Target, the universal stress protein UspA from Halobacteria: MKRALVVIDDTDKHRELFAEAVEIVRGTDAELELFSWVTPDEFESDVETLEAAEQAGGGTYSNATANDIVTNFAHEFAEAVCGSNLPQYDVSSAVTEDDAVAEHILDAARQSDCDHIFLVGRRRSPTGKVLFGDVAQEVILNFDGNVTVSMS

Starting minibinder: SPDRKLTVTVRRDGKDLFTIKETEGSAPKVFRGDDDEPDEEAVELLRRFMRFASSPREAIALLIAYLKSQ

Computed backbone of the complex, before any changes:
């Protein structure tokens, strides 16, 4: 392992996976990259919330960008999970729909020369059928390296 | 010469369940937990998926989807 990308999200499973990935990274001399993402609708809602808080505060705050909103989550996530054991890490982020997130993960991993991807596997659809196009499935089909999939 | 090989590790409840290793010119190998020898039942299941898959990687993806459903 030279460089690992960990997909993060605000769930207990993602926190558990990140903690496990950090332990593995600390046991090697590997670099760490966090990948964070939101949908366009979630991003719009976050911007509206920030704008409302700025207006209620009676002043103007700095203009947060899409990148700042998503990147700030990644920093807070890492601090919350690791605290004083926080390794050095980079952040990559995307605003994307669910059906395109795998492409962004692969692009980030390739651009940074990651040889390992950690992600939470989703259950199959509520109808029980096996779906190609799940994020984990798309990553496995297209990544040359190591993939760790955590199941619920 | 094995370059750009896929290895998939499947975890559940903080434990490694399966490791699936892409191989050159043969069916991928499937290992249970930390076992040093391939799991023959899992290899047979993978061979069944390979009859429907267009590639060894697609068969691995099908196996993982099946394991998620268990």
């Amino acid at each position: 392992m030279k460089r690992a990308l960990v997909v993060i999200d605000d769930t207990d499973k993602h926190r558990e996976l990140f903690a496990e990935a950090v332990e593995i990274v600390r046991g090697t001399d590997a670099e760490l990259e966090l990948f964070s993402w939101v949908t366009p609708d979630e991003f719009e809602s976050d911007v509206e919330t920030l704008e409302a808080a700025e207006q209620a505060g009676g002043g103007t705050y700095s203009n947060a960008t899409a990148n700042d909103i998503v990147t700030n989550f990644a920093h807070e996530f890492a601090e919350a999970v690791c605290g004083s054991n926080l390794p050095q890490y980079d952040v990559s982020s995307a605003v994307t729909e669910d059906d395109a997130v795998a492409e962004h993960i692969l692009d980030a991993a390739r651009q940074s020369d990651c040889d390992h991807i950690f992600l939470v596997g989703r259950r199959r659809s509520p109808t029980g059928k096996v779906l190609f196009g799940d994020v984990a499935q798309e990553v496995i089909l297209n990544f040359d390296g190591n993939v760790t999939v955590s199941m619920s | 010469s094995p370059d750009r090989k896929l290895t998939v590790t499947v975890r559940r409840d903080g434990k490694d369940l399966f490791t699936i290793k892409e191989t050159e010119g043969s069916a991928p190998k499937v290992f249970r937990g930390d076992d040093d020898e391939p799991d023959e039942e899992a290899v047979e299941l993978l061979r069944r998926f390979m009859r429907f898959a267009s590639s060894p990687r697609e068969a691995i993806a099908l196996l993982i989807a099946y394991l998620k459903s268990q």

All structures and binding effects described here were predicted by computation, and none was measured in a laboratory.

## Candidate 1: Arg57Ala

The predicted effect of Arg57Ala was negative. In the parent, meaning the best design so far, Arg57 on the binder's second helix packed against target Leu141, hydrogen-bonded to the Phe143 backbone and formed a salt bridge with Asp144. Alanine lacks the reach and charge for this, and the candidate found no reliable binding mode.

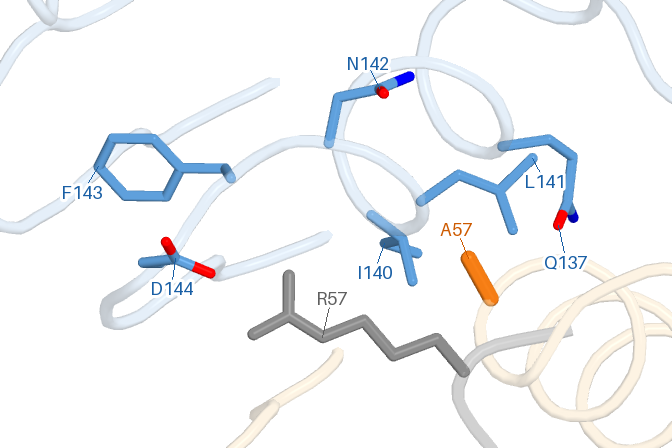
Arg57Ala overlaid on the parent's pose, with the old side chain in gray, the new one in orange and target residues, including Leu141, Phe143 and Asp144, in blue. The close-ups each come from a single predicted structure, whose polar contacts are dashed; the text follows the consensus of the predictions, so the two can differ.

## Candidate 2: Leu6Asp

Leu6Asp had a negative predicted effect. Binder Leu6, in the loop before the first strand, had rested against target Ile140. With aspartate the complex could not be modelled with confidence, perhaps because a short, charged side chain fits poorly against a hydrophobic one.

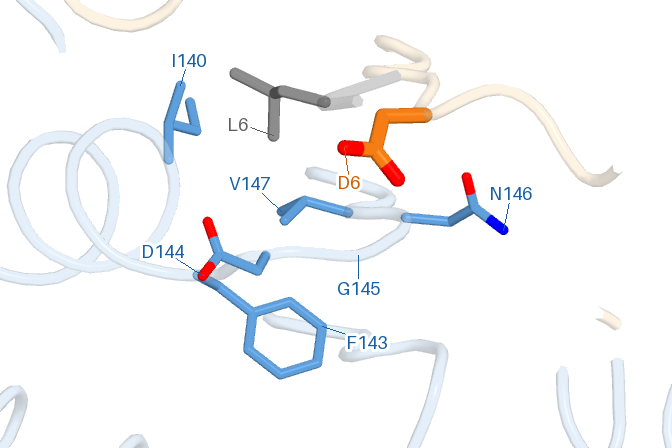
Leu6Asp near target Ile140, Phe143 and Val147.

## Candidate 3: Arg57Val

For Arg57Val, the predicted effect was negative. Valine offers more nonpolar surface than alanine, but cannot replace arginine's bonds to target Phe143 and Asp144. The binder's placement again became uncertain.

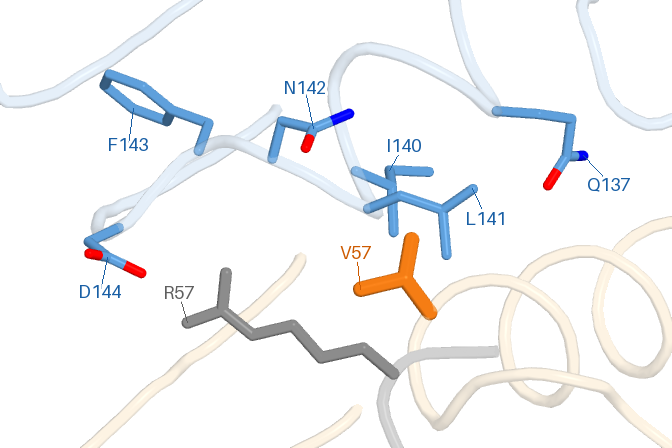
Arg57Val overlaid on the parent's pose, beside target Leu141, Phe143 and Asp144.

## Candidate 4: Leu6Met

Leu6Met was predicted to have a negative effect. Methionine kept the position hydrophobic, yet no dependable pose emerged. Together with the aspartate result, this suggested that packing against target Ile140 depended on leucine's branched shape.

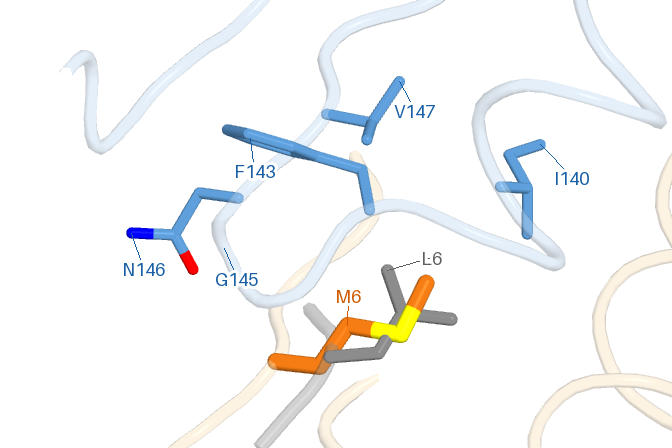
Leu6Met near target Ile140, Phe143 and Val147.

## Candidate 5: Arg4Tyr

The predicted effect of Arg4Tyr was neutral. Arg4, in the binder's opening loop, had leaned on target Asp144, whereas tyrosine made no lasting contact. Nearby, binder Lys5 gained a backbone hydrogen bond with target Gly145, and binder Thr7 packed on Asn146. These gains may have offset the loss, and the parent was retained.

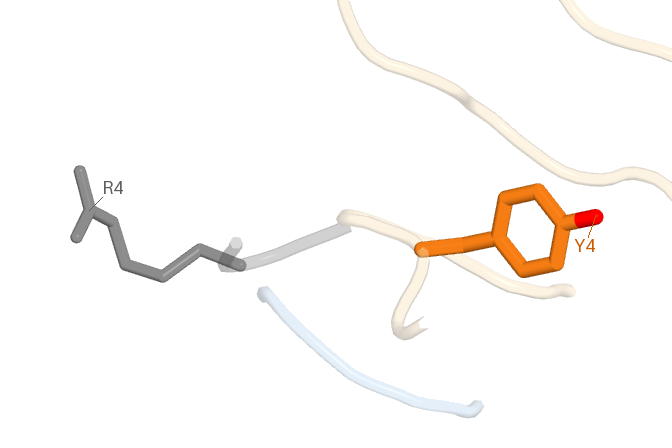
Arg4Tyr with the parent overlaid on the new pose, and no target residue near enough to draw.

## Candidate 6: Leu67Asn

Leu67Asn made no appreciable difference to predicted binding. Leu67, on the binder's second helix, had no stable contact with the target, and asparagine only brushed target Met151. The position seemed to contribute little, and leucine stayed.

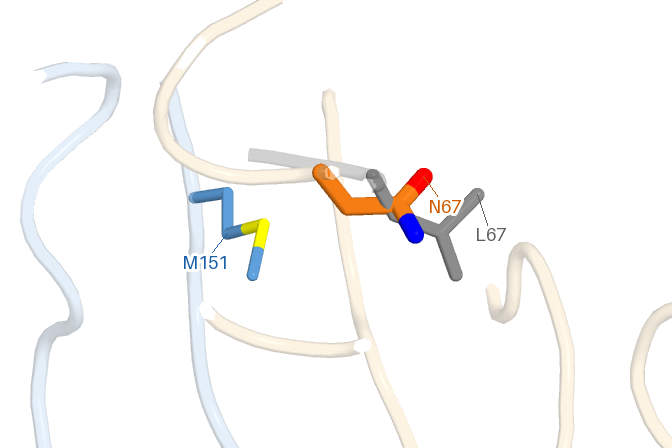
Leu67Asn near target Met151.

## Candidate 7: Arg57Leu

Arg57Leu gave a negative predicted effect. Leucine might in principle pack against target Leu141, but like alanine and valine it yielded no convincing pose. All these replacements lacked arginine's charge and hydrogen-bonding tip, suggesting that its polar bonds helped anchor the helix.

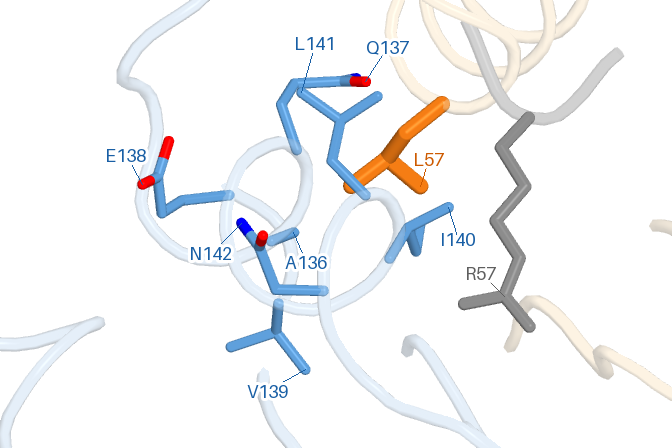
Arg57Leu overlaid on the parent's pose, near target Gln137, Ile140 and Leu141.

## Candidate 8: Val10Leu

For Val10Leu, the predicted effect was positive. Position 10 lay in the binder's first strand, which paired with a target strand through backbone hydrogen bonds. Valine had packed on target Met151, while the longer leucine reached Val149 as well, probably covering this hydrophobic patch more fully. The backbone bond between binder Lys5 and target Gly145 also appeared. This candidate became the parent.

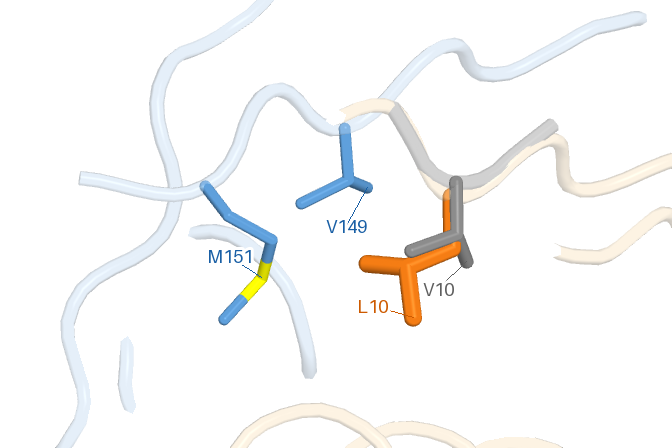
Val10Leu beside target Val149 and Met151.

## Candidate 9: Leu62Glu

Leu62Glu had a large positive predicted effect. Leu62, on the binder's second helix, had made no persistent target contact. Glutamate merely grazed target Gln137, while binder Glu58 gained packing against target Leu141. The helix may have settled more favorably, but these modest contacts did not explain the size of the gain. The mutation was carried forward alongside Val10Leu.

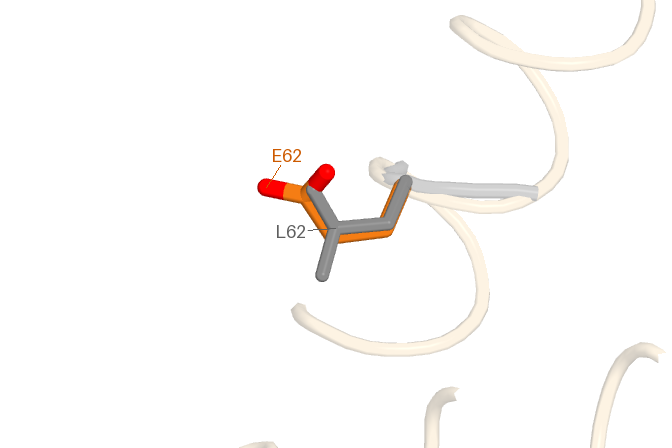
Leu62Glu, with no target residue close enough to be shown.

## Candidate 10: Thr9Met

The predicted effect of Thr9Met was negative. Methionine preserved the binder strand's backbone bonds to target Val147 and Val149 and added packing on Thr148. Elsewhere, binder Arg57 gained a hydrogen bond to the target Ile140 backbone, but binder Arg4 lost the salt bridge it had formed with target Asp113 in the parent. That loss, or giving up threonine's preference for strands, may have outweighed the new contacts.

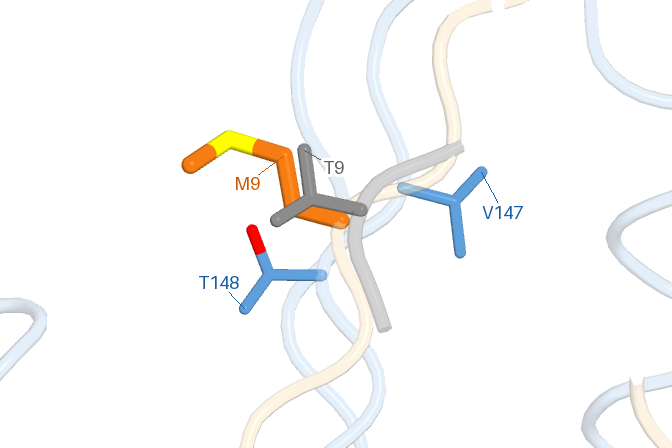
Thr9Met beside target Val147 and Thr148.

## Candidate 11: Lys68Leu

Lys68Leu came out neutral in its predicted effect. Near the end of the binder's second helix, Lys68 had packed on target Gly121 and Met151 and formed a salt bridge with Asp134. Leucine kept only the Met151 contact. Binder Leu10 also lost its packing on target Met151, and binder Ile64 its packing on Ile140. The contacts did not reveal why these losses cost so little, and the parent stood.

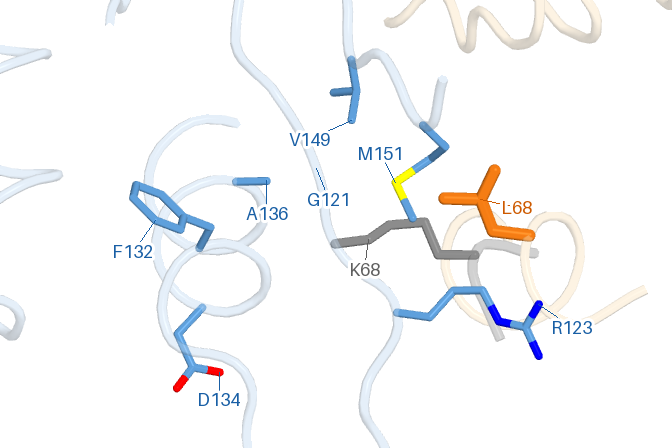
Lys68Leu near target Gly121, Asp134 and Met151.

## Candidate 12: Glu62Asn

With Glu62Asn, the predicted effect was negative. Asparagine skimmed target Gln137 much as glutamate had, but binder Glu58 no longer packed on target Leu141. Polarity alone therefore seemed insufficient to match glutamate, whose charge, length or greater tendency to form helices may have mattered.

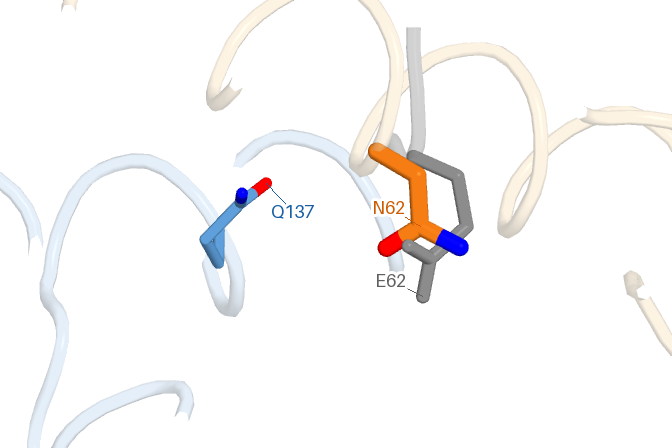
Glu62Asn near target Gln137.

## Candidate 13: Ile60Asp

Ile60Asp produced a large negative predicted effect. Ile60, on the binder's second helix, had only lightly touched target Ile140, yet aspartate left no credible bound arrangement. A charge may have been costly beside that hydrophobic residue, or isoleucine may have supported the binder's own fold.

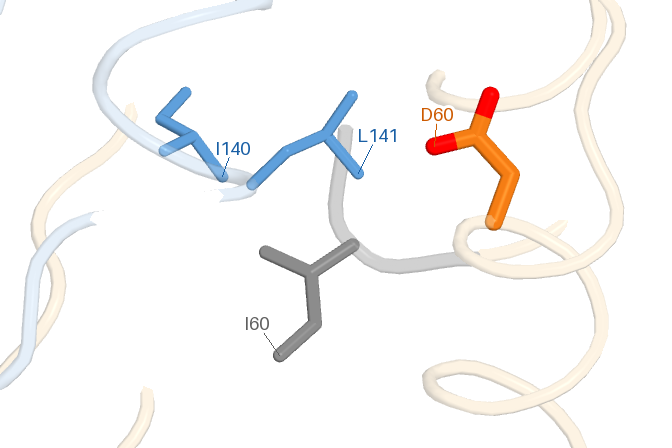
Ile60Asp overlaid on the parent's pose, near target Ile140 and Leu141.

## Candidate 14: Leu10Lys

The predicted effect of Leu10Lys was strongly negative. Binder Leu10 had covered target Val149 and Met151, and with lysine the binder could not be placed reliably. Lysine had the length, but probably brought its charge into a patch better suited to nonpolar valine or leucine.

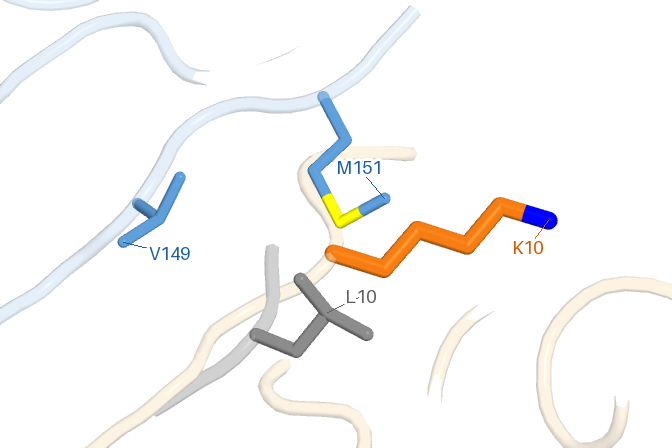
Leu10Lys beside target Val149 and Met151.

## Candidate 15: Ile64Val

Ile64Val had a positive predicted effect. Both residues packed against target Ile140 from the binder's second helix, so the contacts offered no clear explanation. Valine, shorter by one carbon, may have eased a tight fit while remaining hydrophobic. The mutation joined Val10Leu and Leu62Glu in the new parent.

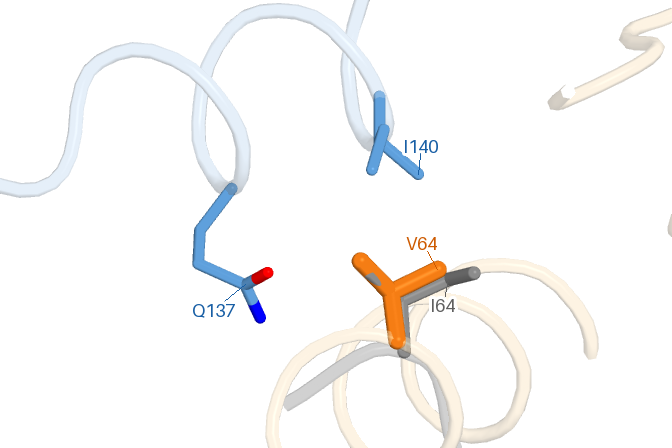
Ile64Val near target Gln137 and Ile140.

## Candidate 16: Lys68Leu

In the parent carrying Val64, the predicted effect of Lys68Leu was neutral. Leucine gave up the salt bridge to target Asp134, kept the packing on Gly121 and Met151, and reached Val149. Binder Leu17, in the second strand, lost contact with target Met151. Hydrophobic packing may have compensated for the charge pair, but without an advantage the mutation was not kept.

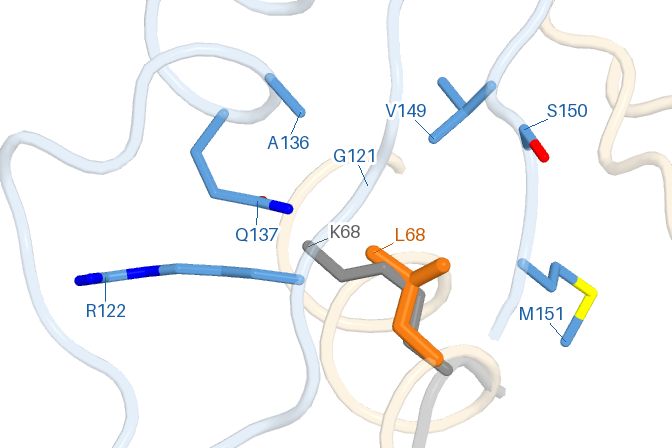
Lys68Leu near target Gly121, Val149 and Met151.

## The best design

Candidate 15, combining Val10Leu + Leu62Glu + Ile64Val, was the best overall. Its predicted binding was far better than that of the starting design, and its interface was modelled with confidence.

Final sequence: SPDRKLTVTLRRDGKDLFTIKETEGSAPKVFRGDDDEPDEEAVELLRRFMRFASSPREAIAELVAYLKSQ

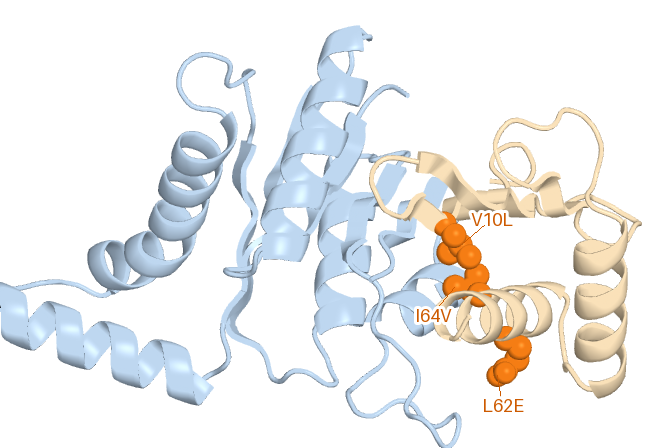
The whole final complex, with the target in pale blue, the binder in pale orange and the side chains of Val10Leu + Leu62Glu + Ile64Val as orange spheres.

## What this target wants from a binder

The predictions favored a binder strand paired along the target's edge, with binder Lys5, Thr7, Thr9 and Arg11 bonding backbone to backbone across target Gly145, Val147, Val149 and Met151. Beside it, they favored closely fitted hydrophobic side chains: binder Leu10 against target Val149 and Met151, and binder Leu6 and Val64 against target Ile140.

Among charged residues, the clearest preferences were for binder Arg57, reaching target Phe143 and Asp144, and for Glu62, despite its scant direct contact. Binder Arg11 and Arg4 also formed salt bridges with target Glu20 and Asp113, respectively, though Arg11 was never varied. Positions 4, 67 and 68 tolerated the replacements tried.

The predictions argued against aspartate at binder positions 6 and 60, lysine at 10, methionine at 6 and 9, nonpolar replacements at 57 and exchanging Glu62 for asparagine. Added contacts alone did not guarantee better predicted binding, and a side chain that hardly touched the target could still matter greatly.